Researcher: The target is a bacterial SnoaL-like domain protein: MTLTKAETVQKENISDAEIVARGWDAVARGDWDTLISDYCEDMIFVMPGQDDVLEGKASFRNALNNLGTALPVGFEITSIRHIGELGEVVSIIEWKSDKVPGGSQLAVLFRLKDAKVLEERWFIDTEQWKAAF

The starting minibinder is: MKLTKEQAEELIEEMKKIAEKYMKEHGLKVGGTFYFAQIFVFARAAKMAEEGADDDEILDAFDQYNFSSKKSKKVQKELKKEFKKALKRLKQ

Modelled complex:
Amino acid sequence: MTLTKAETVQKENISDAEIVARGWDAVARGDWDTLISDYCEDMIFVMPGQDDVLEGKASFRNALNNLGTALPVGFEITSIRHIGELGEVVSIIEWKSDKVPGGSQLAVLFRLKDAKVLEERWFIDTEQWKAAF
Amino acid sequence: MKLTKEQAEELIEEMKKIAEKYMKEHGLKVGGTFYFAQIFVFARAAKMAEEGADDDEILDAFDQYNFSSKKSKKVQKELKKEFKKALKRLKQ
């Protein structure tokens, strides 16, 4: 006897890691409107090294607009993978730029609520990130 | 009136130095959330000036972020004032 009724009514839900992955695909296209559609209105964005945060989806959207004019020359994500479930996903990223040709690493913690990003927190060598600009 | 590309690049570099000074004076760490947000604002504002946007439109770029700390909000206001002064100087 198999329980096929529940299996045949399977909802095609996207996992939290898949939500994060499609966000990075939107970043690669510069499609900021698609990216932020997966973010909470009260999300926060955090870089390492201080106790301040960027508050709100609108503020983050504005930062993304500015990113397109301020990305490091030759910036490239050379490797990316995603790990996590149950509202927490970490993206493990290797990147390089013309001024950081040996490359560096970035980890990004995403905390999700109801399949939308509530927190995006970067773990990056801030001296290398600063040097890239 | 438009800035040249060279003037826009000089403005960005000047503003980076001013930002690091003000941030250190207020106990904010260079290289964090606020610092990189300001770098992006400077780059956008300078490019708008290079493209001939009105000064008020350019300066509105400084009002688009909401930071959690009062230190950051205060420094952001000071950086807007400094950018306005440098922009006026370069356009003379």

All structures and binding effects here are predictions, not measurements.

What does R44Y do? The binder's arginine, in helix 2, rests against target N66.

Modeller: It outperforms the start in silico and becomes the running best. Tyrosine meets the same target residue, and binder I39 gains contact with target F133. A ring may offer a firmer packing surface than flexible arginine.

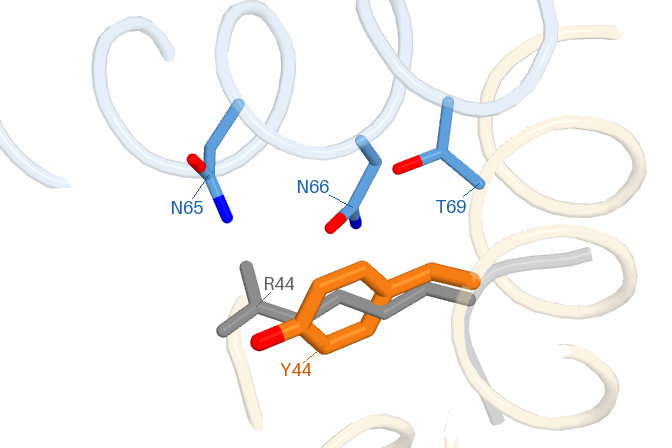
R44Y near target N65, N66 and T69, with the old side chain gray, the new one orange and target residues blue. Throughout, dashed lines are the polar contacts of just the one model drawn; only those that persist from model to model count as bonds in the text.

Researcher: What about adding E6K, M48L, D60E and Y65I? Of these, only Y65 steadily touches the target, at L54, N62 and A63, with a hydrogen bond to target N66.

Modeller: The predicted effect is negative. Isoleucine reaches only target L54 and A63. The lost hydrogen bond is a plausible cause, though the mutations aren't separated here.

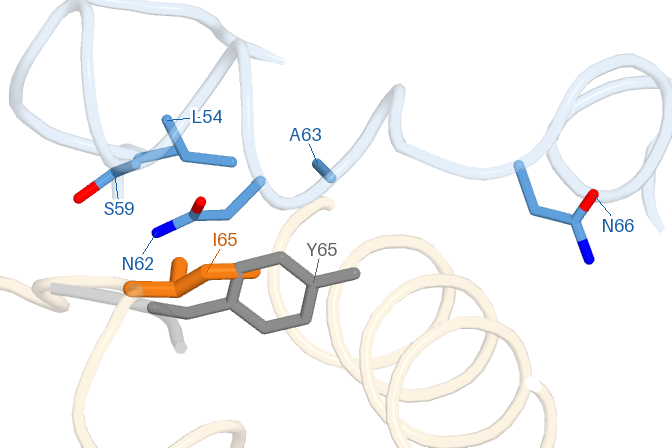
Y65I with target L54, S59, N62, A63 and N66.

Researcher: And A37F? This helix 2 alanine has no steady target contact.

Modeller: The modelled interaction gets stronger, so A37F joins R44Y in the running best. The ring reaches target F45, L54 and A63, probably covering a hydrophobic patch that alanine is too short to use.

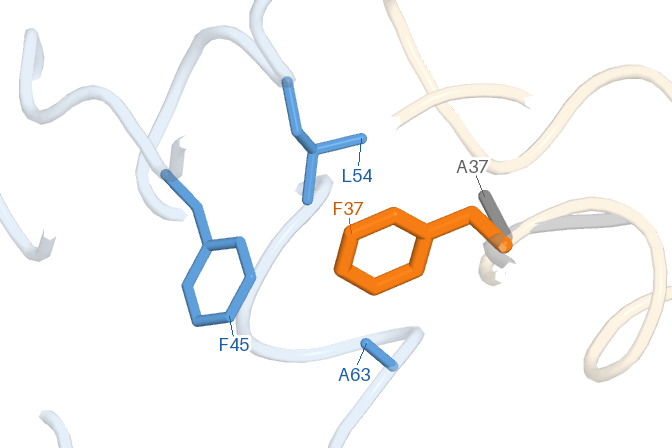
A37F with target F45, L54 and A63.

Researcher: How does Y65I fare alone? The loop tyrosine lies against target L54, S59, N62 and A63 and hydrogen-bonds to target N66.

Modeller: It is strongly disfavored by the calculation. Again only its contacts with target L54 and A63 survive, suggesting that tyrosine's reach and hydroxyl matter in this background.

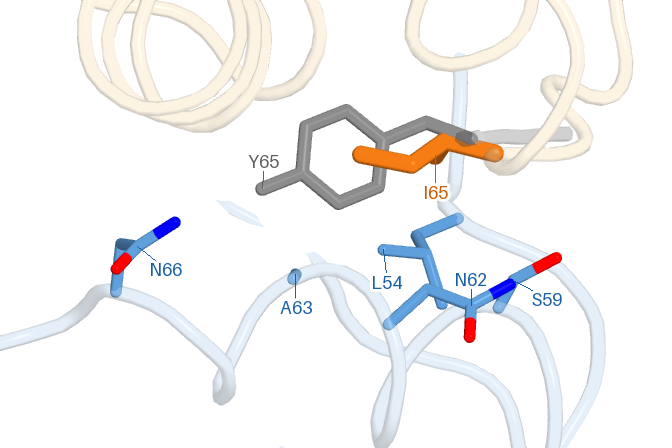
Y65I beside target L54, S59, N62, A63 and N66.

Researcher: What about F36W? The helix 2 phenylalanine sits among target M47, W129, K130 and F133.

Modeller: It underperforms in silico. Tryptophan keeps those partners, but binder E20 loses its salt bridge to target K130, and binder V30 and Y35 also lose that lysine. The larger ring may disturb its present neighbours.

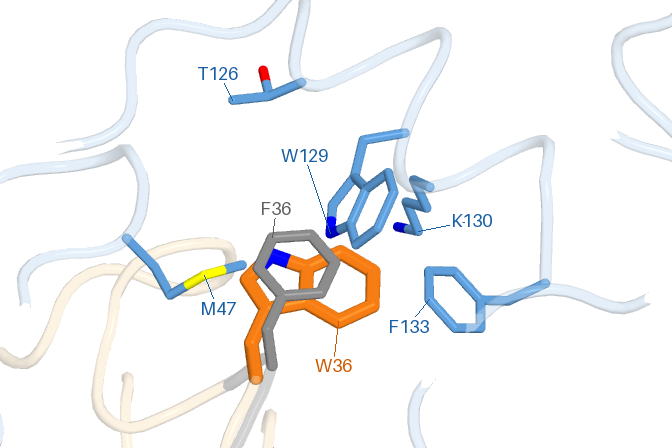
F36W among target M47, W129, K130 and F133.

Researcher: And K47V, where the helix 2 lysine leans on target T69?

Modeller: The modelled interaction gets weaker. Valine makes no steady target contact, probably because it is too short, and its branching also suits helices less well.

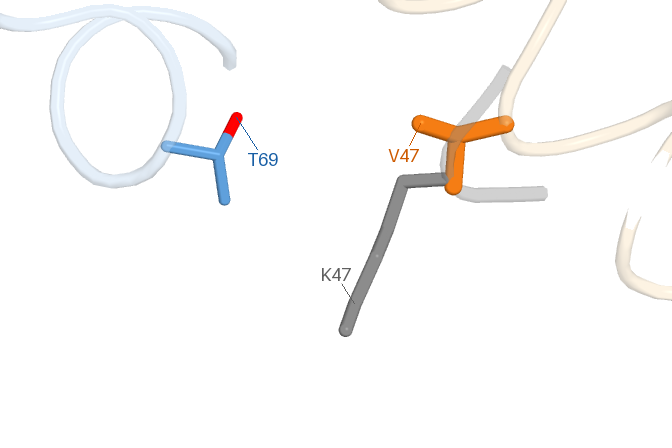
K47V with target T69.

Researcher: Binder S72, in helix 4, hydrogen-bonds to target D52. What does S72L do?

Modeller: The calculation disfavors it. Leucine still touches target D52 but cannot offer the side-chain hydrogen bond, and a bulky hydrocarbon is likely a poor neighbour for a carboxylate.

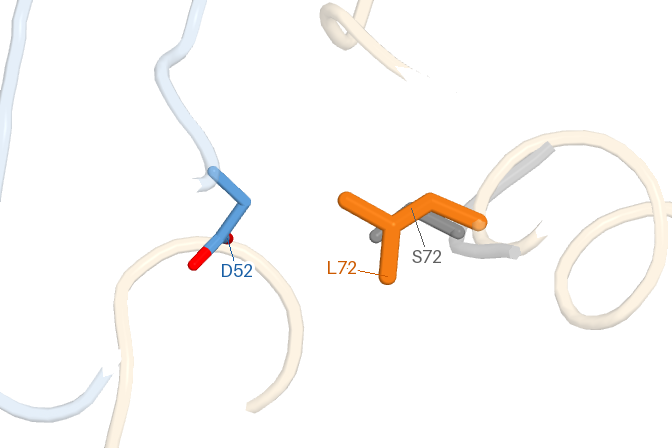
S72L with target D52.

Researcher: What about F36H, replacing the ring that meets target M47, W129, K130 and F133?

Modeller: The predicted effect is about neutral, and the running best keeps F36. Histidine contacts target M47 and W129 and hydrogen-bonds to the latter, which may offset losing the other partners.

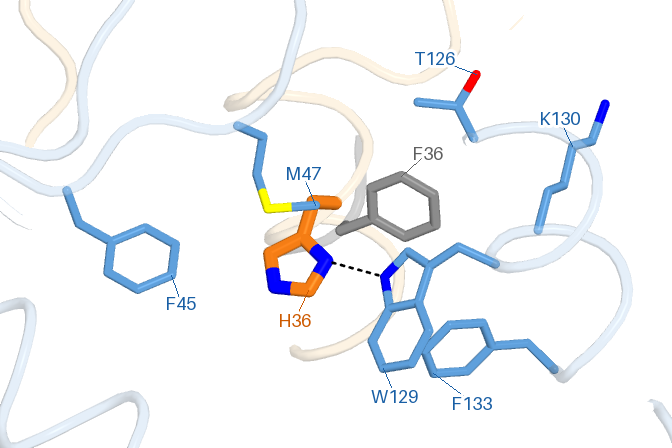
F36H among target M47, W129, K130 and F133.

Researcher: And S72N, at the serine that bonds to target D52?

Modeller: This design underperforms in silico. Asparagine keeps the bond, but binder S68 loses its side-chain hydrogen bond to target D52 and its backbone pairing with target V53. Together with leucine, this suggests that position 72 needs to be small.

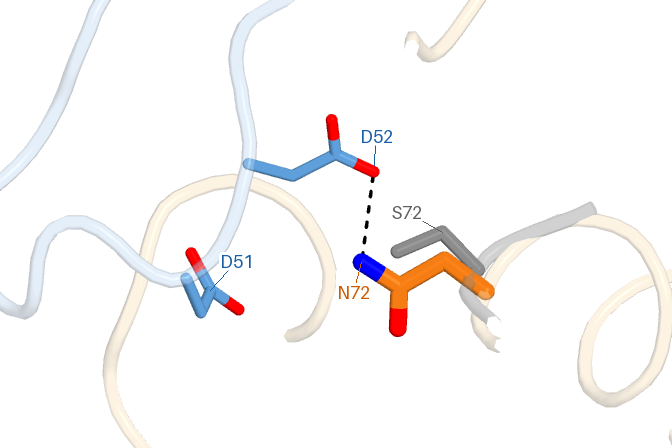
S72N with target D51 and D52.

Researcher: How about S69Y? This loop serine touches target D52 and bonds to it through the binder backbone.

Modeller: The modelled interaction gets much weaker. Tyrosine retains those contacts and adds target D51, while binder V30, T33 and A43 lose target K130, M47 and T69, respectively. Its bulk may shift how the binder sits.

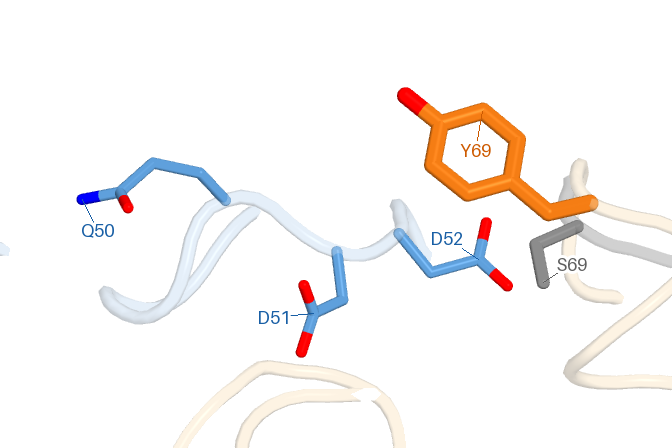
S69Y with target Q50, D51 and D52.

Researcher: Binder Q64, in helix 3, touches target N62, bonds to it through the binder backbone, and hydrogen-bonds to target N66. What does Q64H do?

Modeller: Its predicted effect is negative. Histidine holds target N62 but loses the bond to target N66, perhaps because a rigid ring cannot place its polar atoms as glutamine does.

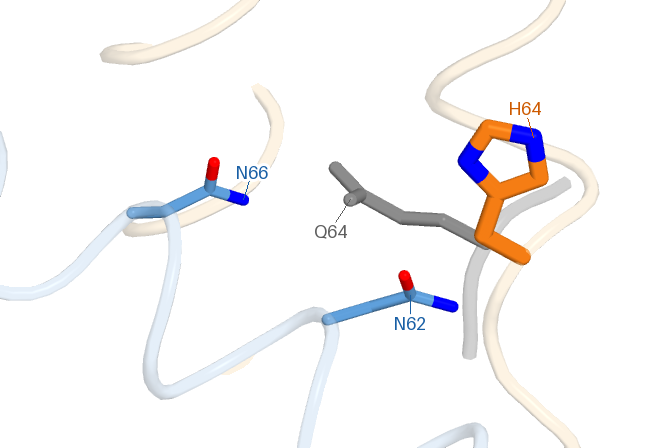
Q64H with target N62 and N66.

Researcher: And S68A? This loop serine hydrogen-bonds to target D52 and V53 through both backbone and side chain, and touches target E55.

Modeller: It underperforms by a wide margin in silico. Alanine preserves the backbone bonds and the contact with target E55, but the hydroxyl's bonds disappear. They probably help anchor the loop.

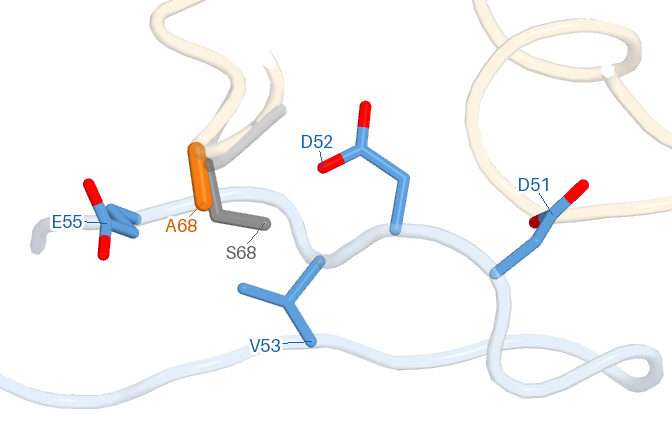
S68A with target D52, V53 and E55.

Researcher: What about Q64D, at the glutamine linking target N62 and N66?

Modeller: It is disfavored by the calculation. Like histidine, aspartate keeps target N62 and loses target N66. It is shorter than glutamine and lacks a side-chain donor, either of which could explain that.

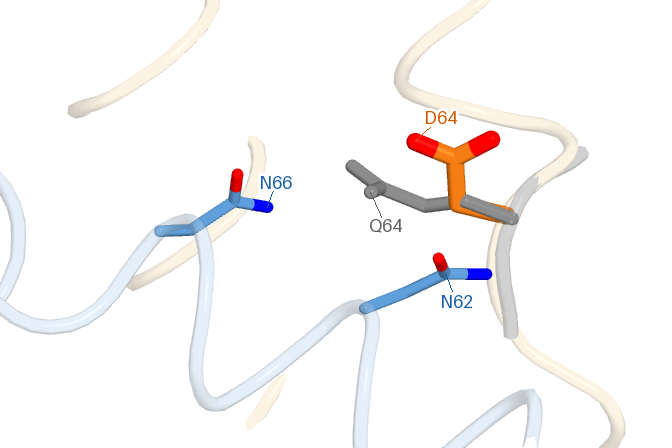
Q64D with target N62 and N66.

Researcher: How do Y35H, I39L, Q64N and F67N fare together? On the target, the tyrosine touches K130, the isoleucine F133, the glutamine N62 and N66, and the phenylalanine D52 and L54.

Modeller: The modelled interaction weakens. Binder H35 only grazes target K130, while L39 meets target K130 and F133. Binder N64 bonds to target N66 but loses target N62, and binder N67 has no steady partner. Losing the loop's aromatic packing may contribute, but no mutation is isolated.

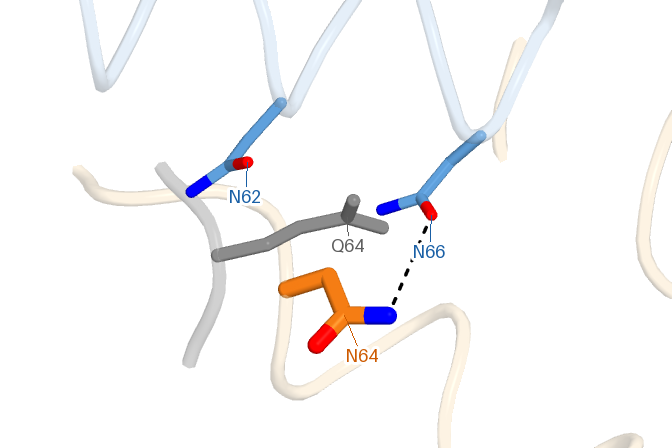
Q64N with target N62 and N66.

Researcher: And T33V, F36Q, F37M and N66Y? Binder T33 bonds to the target backbone at M47 and D52 and touches target M47 and V53. The phenylalanines cover the patches around target W129 and F45, and binder N66 bonds to target E55 and S59.

Modeller: The predicted effect is strongly negative. Valine touches target F45, M47 and V53 without threonine's bonds. Glutamine keeps target M47 and bonds to target W129, methionine loses target F45, and tyrosine keeps the backbone bonds but loses the side-chain bond to target E55. Polar and packing losses probably add up.

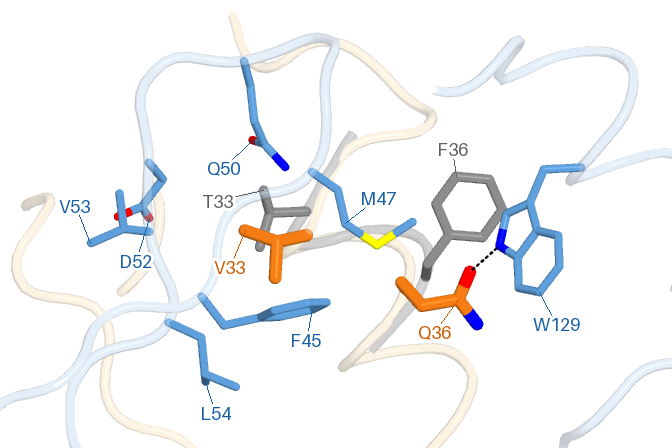
T33V and F36Q with target F45, M47, D52, V53 and W129.

Researcher: What about F36W, F40Y, V41N and Y65I? Binder F36 occupies the patch around target W129, F40 touches target A63, L67 and A70, and V41 has no steady partner. Binder Y65 spans target L54, S59, N62 and A63 and bonds to target N66.

Modeller: This design outperforms in silico and becomes the running best. Binder W36 keeps the same partners, while Y40 lies against target N66, L67, A70 and F133 and hydrogen-bonds to target W129. Binder N41 bonds to target N66, and I65 touches target L54, N62 and A63.

F36W and Y65I are each disfavored alone, so context matters. Binder N41 may replace the bond that Y65 supplies, and Y40 may complement the tryptophan, but neither can be credited separately.

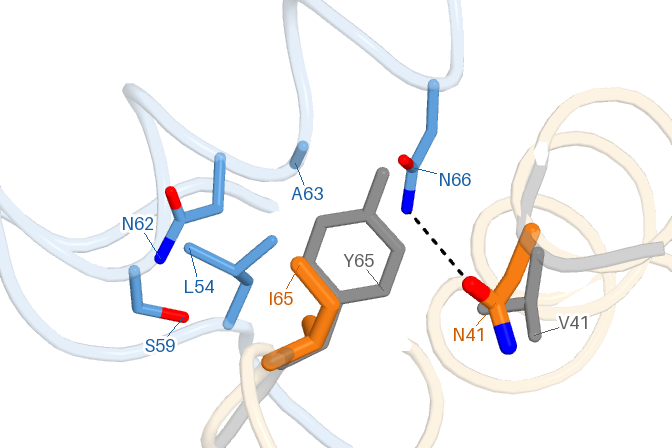
Y65I and V41N with target L54, N62, A63 and N66.

Researcher: From there, what do K29E, G32P, F67G and S69A do? In the binder's loops, K29 touches target G49, G32 brushes target M47 and P48, F67 meets target L54, and S69 bonds to target D52.

Modeller: The calculation strongly disfavors them. It yields no reliable bound arrangement, so contacts cannot explain the result. Altered loop shape from proline and glycine, or the missing ring and hydroxyl, could be responsible.

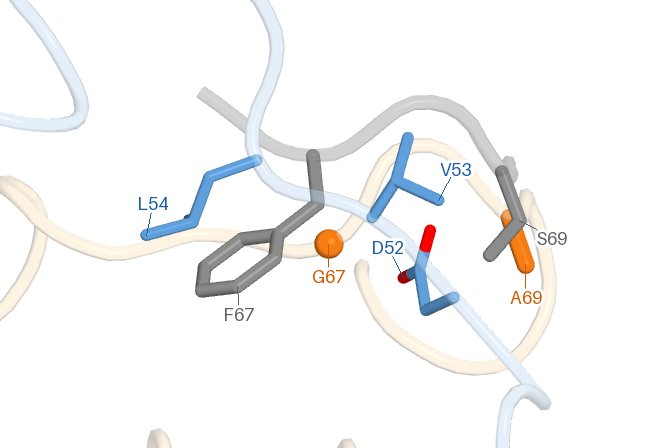
F67G and S69A with target D52, V53 and L54.

Researcher: And A43V, where the helix 2 alanine sits against target A70?

Modeller: The modelled interaction is essentially unchanged, so A43 stays. Valine touches the same residue, and its extra bulk apparently adds little.

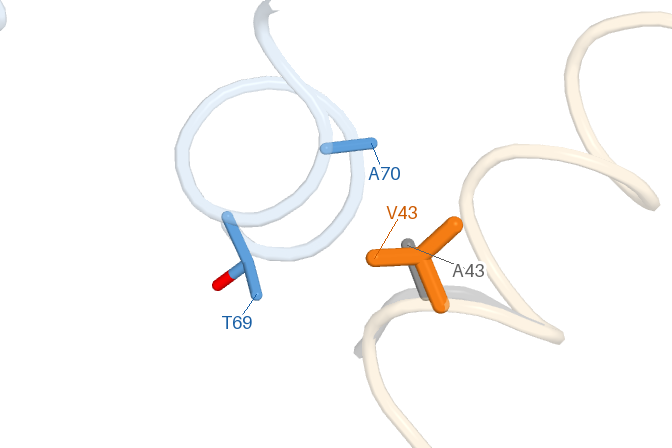
A43V with target T69 and A70.

Researcher: Which design is best overall?

Modeller: The one carrying F36W, A37F, F40Y, V41N, R44Y and Y65I far outperforms the start in silico, with a confidently predicted interface: MKLTKEQAEELIEEMKKIAEKYMKEHGLKVGGTFYWFQIYNFAYAAKMAEEGADDDEILDAFDQINFSSKKSKKVQKELKKEFKKALKRLKQ

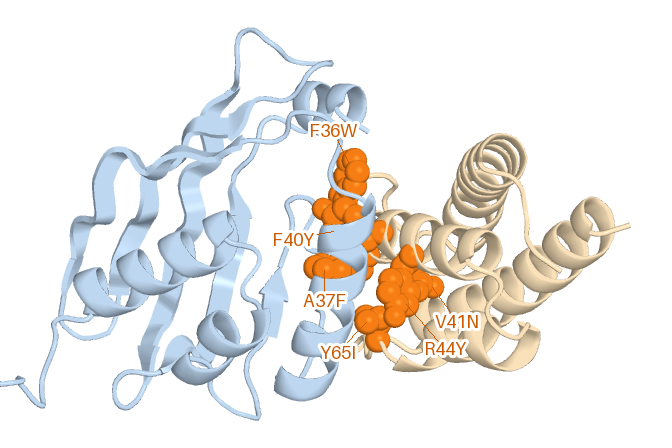
The whole final complex, with the target pale blue, the binder pale orange and side chains that differ from the start as orange spheres.

Researcher: What does this target want from a binder?

Modeller: The predictions favor an aromatic face on binder helix 2: F37 against target F45 and L54, Y44 against target N66, and rings at 36 and 40 near target W129 and F133. They also favor small hydroxyl residues around target D52, namely binder S68, S69, S72 and probably T33. Binder Q64 and the long K47 are preferred to their tested replacements, while binder N66 and F67 appear useful against target E55 and L54, though only combined mutations test them.

The calculations argue against enlarging binder 69 or 72, removing the S68 hydroxyl, or shortening K47. They favor keeping a hydrogen bond to target N66, and accept the loss of binder Y65 only in a combination where N41 provides one.